A minibinder against a bacterial DUF4911 protein

The starting design is an 87-residue minibinder that lays its first strand alongside a strand of its target, a bacterial DUF4911 domain-containing protein, with its first helix resting beside the pair.

The target reads: MNDENFLNLFFLIAPERFHFLKFIIEGYDNLGVVSSFNSDRGIVKIRCGGESFYELMELITELAPQIKHTLYGN

The design starts as: SEEEIEKEFADILYDVLDDNKDDMKKLEMKVVIRAVLDADRKEVSVKMIAFPKDKEKAKKLKEKIRKQIEERLEKAGFKVRKVKWLN

Predicted starting complex, target first:
Amino acid sequence: MNDENFLNLFFLIAPERFHFLKFIIEGYDNLGVVSSFNSDRGIVKIRCGGESFYELMELITELAPQIKHTLYGN
Amino acid sequence: SEEEIEKEFADILYDVLDDNKDDMKKLEMKVVIRAVLDADRKEVSVKMIAFPKDKEKAKKLKEKIRKQIEERLEKAGFKVRKVKWLN
Repeated sequence: MNDENFLNLFFLIAPERFHFLKFIIEGYDNLGVVSSFNSDRGIVKIRCGGESFYELMELITELAPQIKHTLYGN
Repeated sequence: SEEEIEKEFADILYDVLDDNKDDMKKLEMKVVIRAVLDADRKEVSVKMIAFPKDKEKAKKLKEKIRKQIEERLEKAGFKVRKVKWLN
């Protein structure tokens, strides 16, 4: 995959939900590559092809209630 | 470098939320942020989803957070294409 068709996406999610998100995303063929950008803060980087962008964003929006970040109480 | 730009962006997002965490706690408001970053051009688009207990009471805090993210990104030299709440 070359850089011309590659998007770098950043997400702020609940830190404890990183593996949940990674498992779901990587369960789909070719949606994206998930890595922890800052595990303590719940910042996740996903690298995806441009053709997968809308599918990925729709999935994240559907998952949002399950990955939402709580900053208070920490 | 690309990594430095990415870190600067991520730090700004987190720092704005951390600055507002007491108000977020009062409103029982949780968030998800989804962003597209072009580090080479230092350009960014930020879209956010709020989960407050009371949507009407959260409106002022949501606008405060949106504005702070936009302003801090601009002050740091990012070209901000958009910063908005999806809900």

Binder residues I33, A35 and L37 form backbone hydrogen bonds with target L12, F10 and N8, and binder V31 forms one with target H69. The binder's helix covers target F10, F37, I43 and L71, with salt bridges from its E6 and D11 to target K45 and R41. Its second strand meets the target helix bearing T61, A64 and P65.

Every structure and outcome here is a computed prediction, not a laboratory measurement. Each candidate makes replacements in the binder and is compared with the parent sequence, meaning the best design so far.

We begin with Y14I, in the binder's helix, which is predicted to disfavor binding. The tyrosine touches target R41 and L71, whereas isoleucine touches R41 and I43, and the salt bridge to R41 passes from binder D11 to D18. The shorter side chain apparently cannot span the distance to L71.

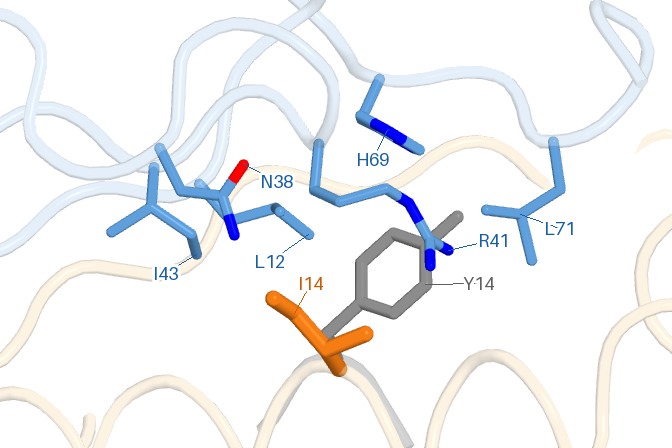
Y14I, with the old side chain in gray, the new one in orange, and target residues including R41, I43 and L71 in blue. Throughout, dashed lines are the polar contacts of just the one model drawn; only those that persist from model to model count as bonds in the text.

As a variant of the parent sequence, F51I is predicted to be a much weaker binder. The phenylalanine, on the second strand, lies against target A64, P65 and K68. With isoleucine there is no reliable placement of the binder, so we can only infer that this patch prefers a broad, flat ring.

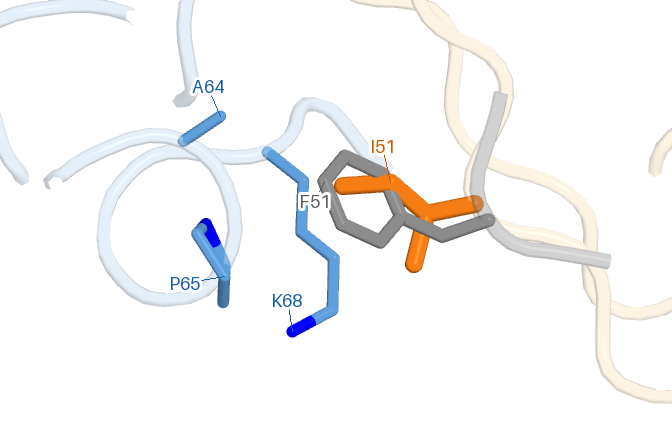
F51I laid onto the parent's pose, near target A64, P65 and K68.

Where L17Y+A35R is made, predicted affinity falls steeply. In the parent, binder L17 touches target L12 and L71, and binder A35 pairs with the backbone of target F10. The candidate has no dependable pose. Both side chains grow, so crowding is plausible, but this pair cannot tell us which is responsible.

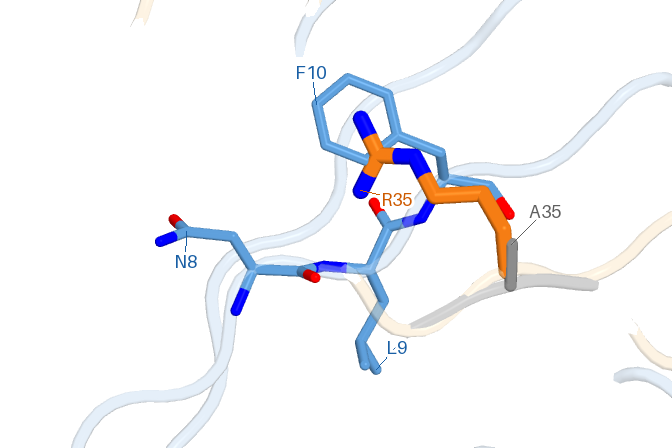
A35R laid onto the parent's pose, beside target N8, L9 and F10.

Following V31D, the binder is expected to bind far more weakly. The valine's backbone bonds to target H69, and the candidate cannot be placed with confidence. Aspartate has the same backbone groups, but it favors strands poorly, and its charge probably sits badly near target L12 and L71.

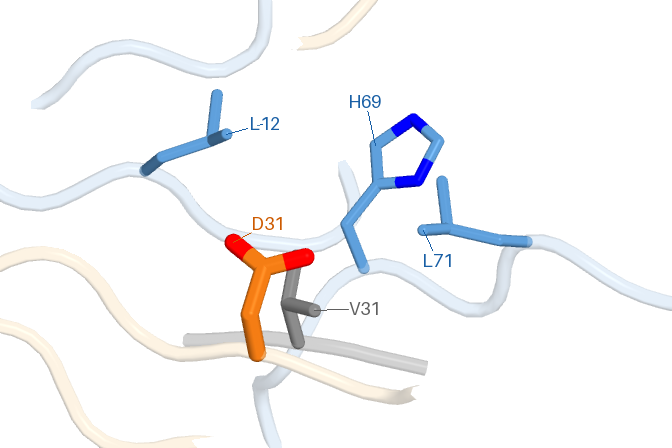
V31D near target L12, H69 and L71.

L17Y on its own strongly disfavors binding in the prediction. The tyrosine keeps the leucine's contact with target L12 but loses L71. Binder Y14 and K21 also leave L71, and binder A10 leaves target I43, suggesting that the larger ring displaces the helix. This replacement is damaging even without A35R.

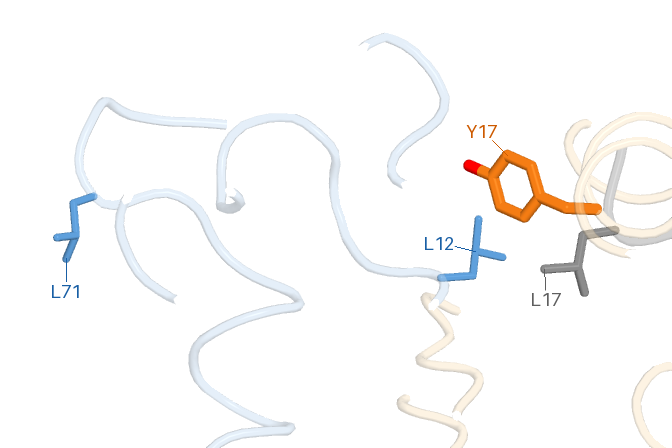
L17Y with target L12 and L71.

A35G gives a much weaker predicted binder than the parent sequence. The backbone bond to target F10 survives, but binder I33 loses its packing against target L12, which binder Y14 now touches, and binder K30 comes near the like charge of target K68. Glycine's flexibility may loosen the paired strand.

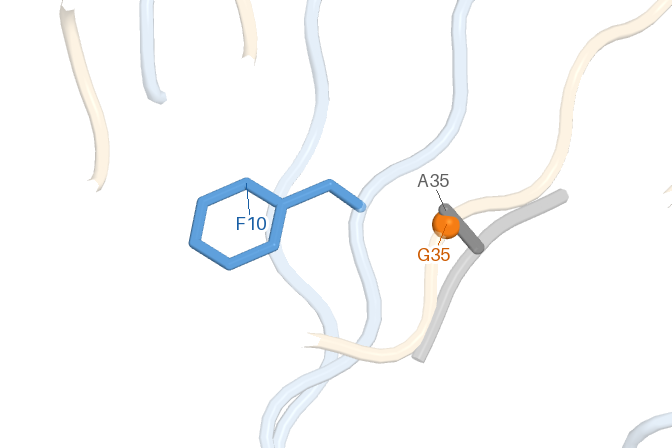
A35G opposite target F10.

With E6I+K30R, modelled affinity drops sharply. In the parent, binder E6 lies against target F10 and F37 and pairs with K45, while binder K30 runs along the target's K68, H69 and T70. No trustworthy pose emerges. Isoleucine cannot form the salt bridge, a possible cost, though the arginine may also contribute.

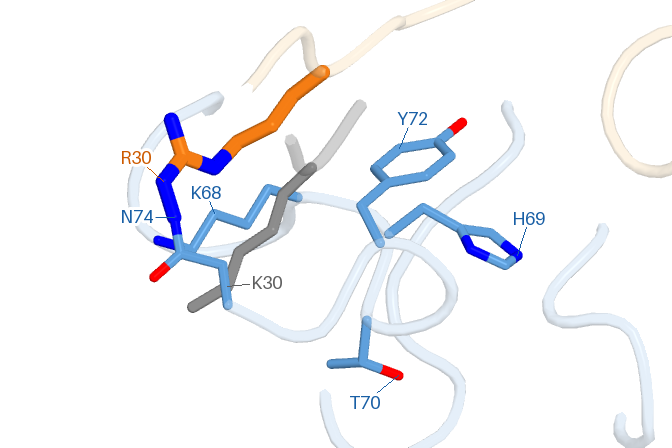
K30R beside the target loop, including K68, H69 and T70.

After I33Y, the binder is predicted to hold the target more strongly. Isoleucine meets only target L12; tyrosine keeps that contact and its backbone bond while reaching target F10 and F11 too. Binder Y14 gains target L12 and I43, although binder L17 lets go of L12. The ring seems to cover this hydrophobic surface more fully, and this candidate becomes the parent sequence.

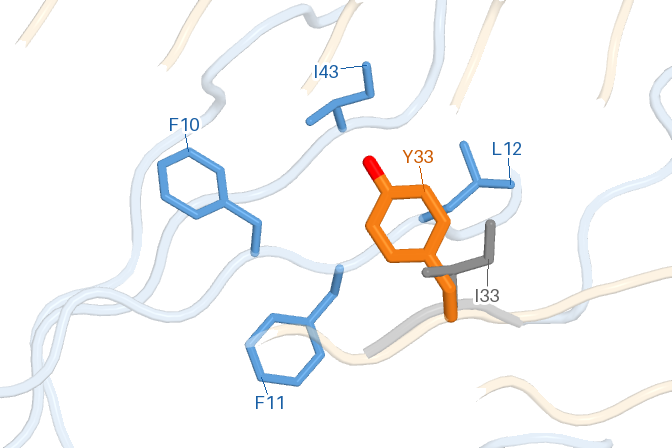
I33Y among target F10, F11, L12 and I43.

D11N+D15N, in the binder's helix, is computed to disfavor binding heavily. In the parent, D11 forms a salt bridge with target R41, and D15 only grazes it. The candidate finds no convincing pose. Removing both negative charges near the arginine may be too costly, though their effects are not separated.

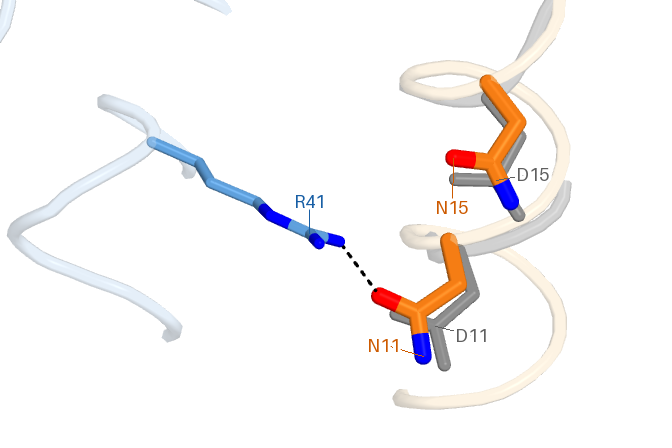
D11N+D15N near target R41.

Set against the parent sequence, D11N+R34M is a stronger predicted binder. Binder N11 holds target R41 through a hydrogen bond instead of a salt bridge. Binder M34 retains the arginine's contacts with target F11 and M57, gives up its hydrogen bond to T61, and reaches I60. Elsewhere, binder K7 gains target F37 and binder Y14 loses target I43. Methionine plausibly suits these nonpolar neighbors, but the credit belongs to the pair. Both replacements join I33Y in the parent sequence, so D11N is evidently tolerable in this setting.

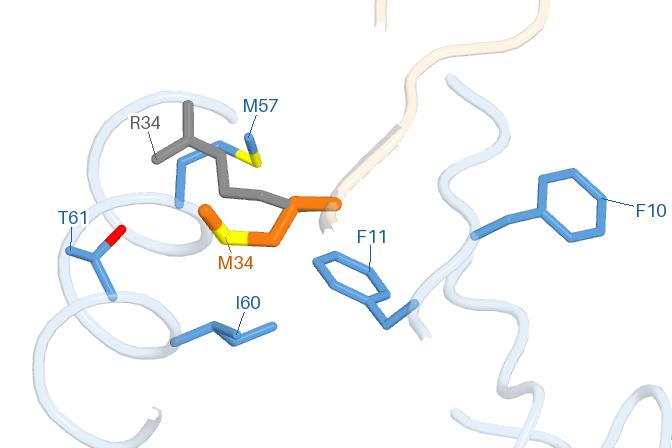
R34M with target F11, M57, I60 and T61.

When A10F+L37P is introduced, expected affinity falls a long way. The new phenylalanine keeps alanine's contacts with target F37 and I43 and adds target F10. Proline still touches that same F10 but, lacking an amide hydrogen, loses the backbone bond to target N8. The binder's links to target K45 and R41 also vanish, as does binder F9's contact with target F10. A frayed strand, a crowded helix or both could be responsible.

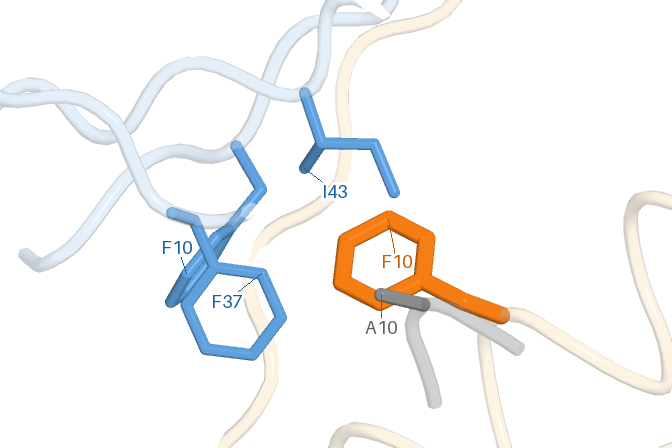
Binder A10F against target F10, F37 and I43.

Following E6K+Y14K, the binder is modelled as binding far more weakly. The parent's E6 pairs with target K45, and its Y14 spans target L12, R41 and L71. No reliable pose remains. Each lysine would bring positive charge toward a positive target residue, so repulsion is a reasonable guess for either.

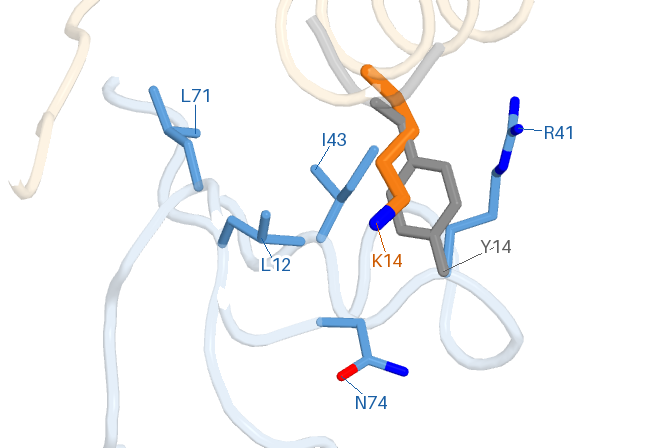
Y14K near target L12, R41 and L71.

Y14D+K25W, both in the binder's helix, is predicted to work strongly against binding. Aspartate keeps only target R41, abandoning the tyrosine's L12 and L71. Tryptophan makes no lasting contact where lysine lay against target Y72, and binder A10 loses target I43. Lost hydrophobic coverage could explain the result, with either replacement contributing.

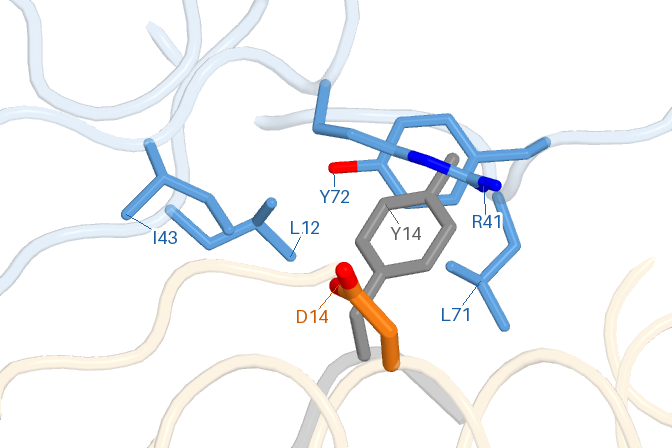
Y14D with target L12, R41, L71 and Y72.

As a variant of the parent sequence, K30P is predicted to bind about equally well. Proline, early in the first strand, still touches target K68 and T70, losing only H69. Lysine's length and charge therefore seem dispensable here. The parent keeps K30.

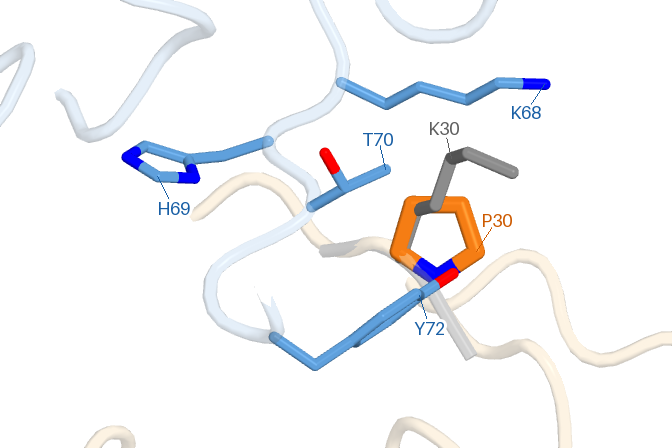
K30P beside target K68, H69, T70 and Y72.

Where E6L+K21F is made, computed affinity plunges. In the parent, binder E6 bridges to target K45, and binder K21 now rests against target Y72. The candidate cannot be positioned confidently. Every replacement of E6 so far removes its charge or reverses it and fares badly, which points toward the salt bridge, but each comes with a second change.

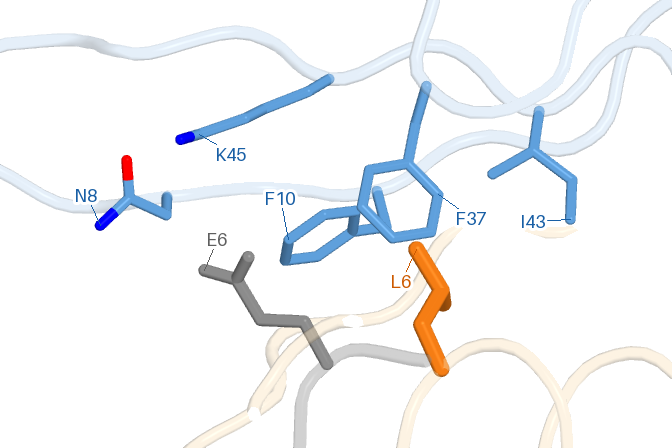
E6L near target F10, F37 and K45.

After Y14L+M29V, the binder is expected to bind much more weakly. Leucine touches target R41 and I43 but misses the tyrosine's L12 and L71, and valine, in a binder loop, loses methionine's faint contact with target Y72. Binder L17, D18 and M24 pick up target L12, R41 and L71 respectively, yet binder N11 releases R41 and binder Y33 leaves target F10 and F11. The rearrangement echoes Y14I, though M29V may share the blame.

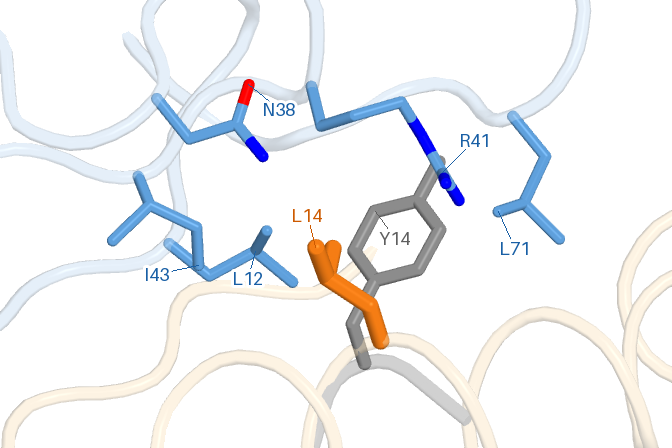
Y14L with target L12, R41, I43 and L71.

M29W, in that loop, disfavors binding according to the prediction. Tryptophan merely brushes target Y72, as methionine does, and binder M24 gains target L71. These contacts do not explain the decline.

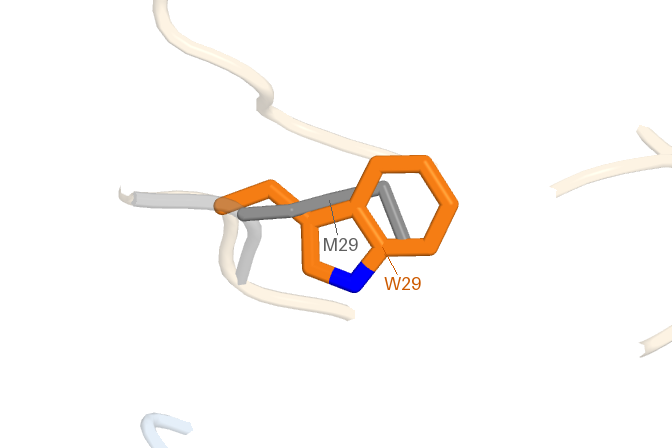
M29W, with no target residue close enough to be drawn.

Compared with the parent sequence, E2D is a roughly equal binder in the prediction. The glutamate, at the start of the helix, only skims target N8 and K45, and the shorter aspartate has no persistent contact. So marginal a position probably contributes little, and the parent keeps E2.

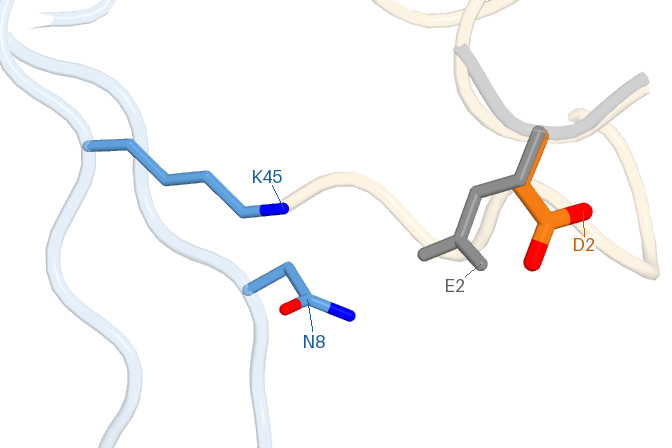
E2D near target N8 and K45.

The best design overall carries D11N+I33Y+R34M. It has a confidently modelled interface and is predicted to bind far better than the starting design.

Its sequence is: SEEEIEKEFANILYDVLDDNKDDMKKLEMKVVYMAVLDADRKEVSVKMIAFPKDKEKAKKLKEKIRKQIEERLEKAGFKVRKVKWLN

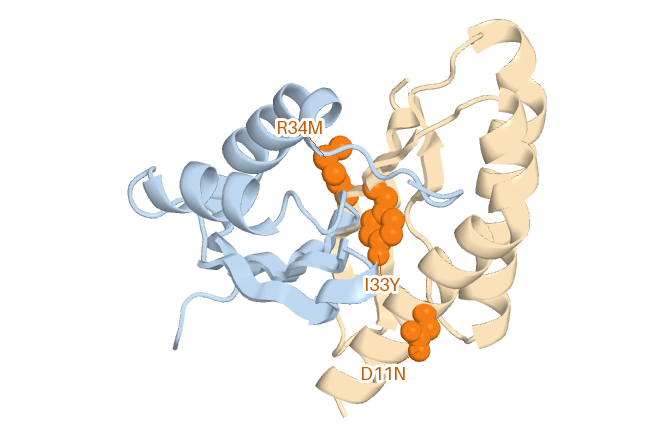
The final complex, with the target pale blue, the binder pale orange, and side chains that differ from the start as orange spheres.

So what does this target want? The predictions favor an intact binder strand, with positions 31, 33, 35 and 37 bonded to the backbone of target H69, L12, F10 and N8. Along that strand they favor valine at 31, alanine at 35 and a tyrosine at 33 covering target F10, F11 and L12. Methionine at 34, facing target F11, M57 and I60, is favored together with asparagine at 11, facing target R41. On the second strand, they favor phenylalanine at 51 against target A64, P65 and K68.

In the binder's helix, they favor tyrosine at 14, long enough to link target R41 and L71, and leucine at 17. Less certainly, since these were changed only in pairs, they favor an acid at 6 for target K45, a small residue at 10 and the aspartate at 15. Binder positions 2 and 30 each tolerate a replacement.

The predictions argue against aspartate at 31, glycine at 35, a smaller side chain at 14 or 51, tyrosine at 17, tryptophan at 29 and, tentatively, proline at 37. Added bulk appears to help where it extends hydrophobic coverage while leaving the strand pairing and the helix in place.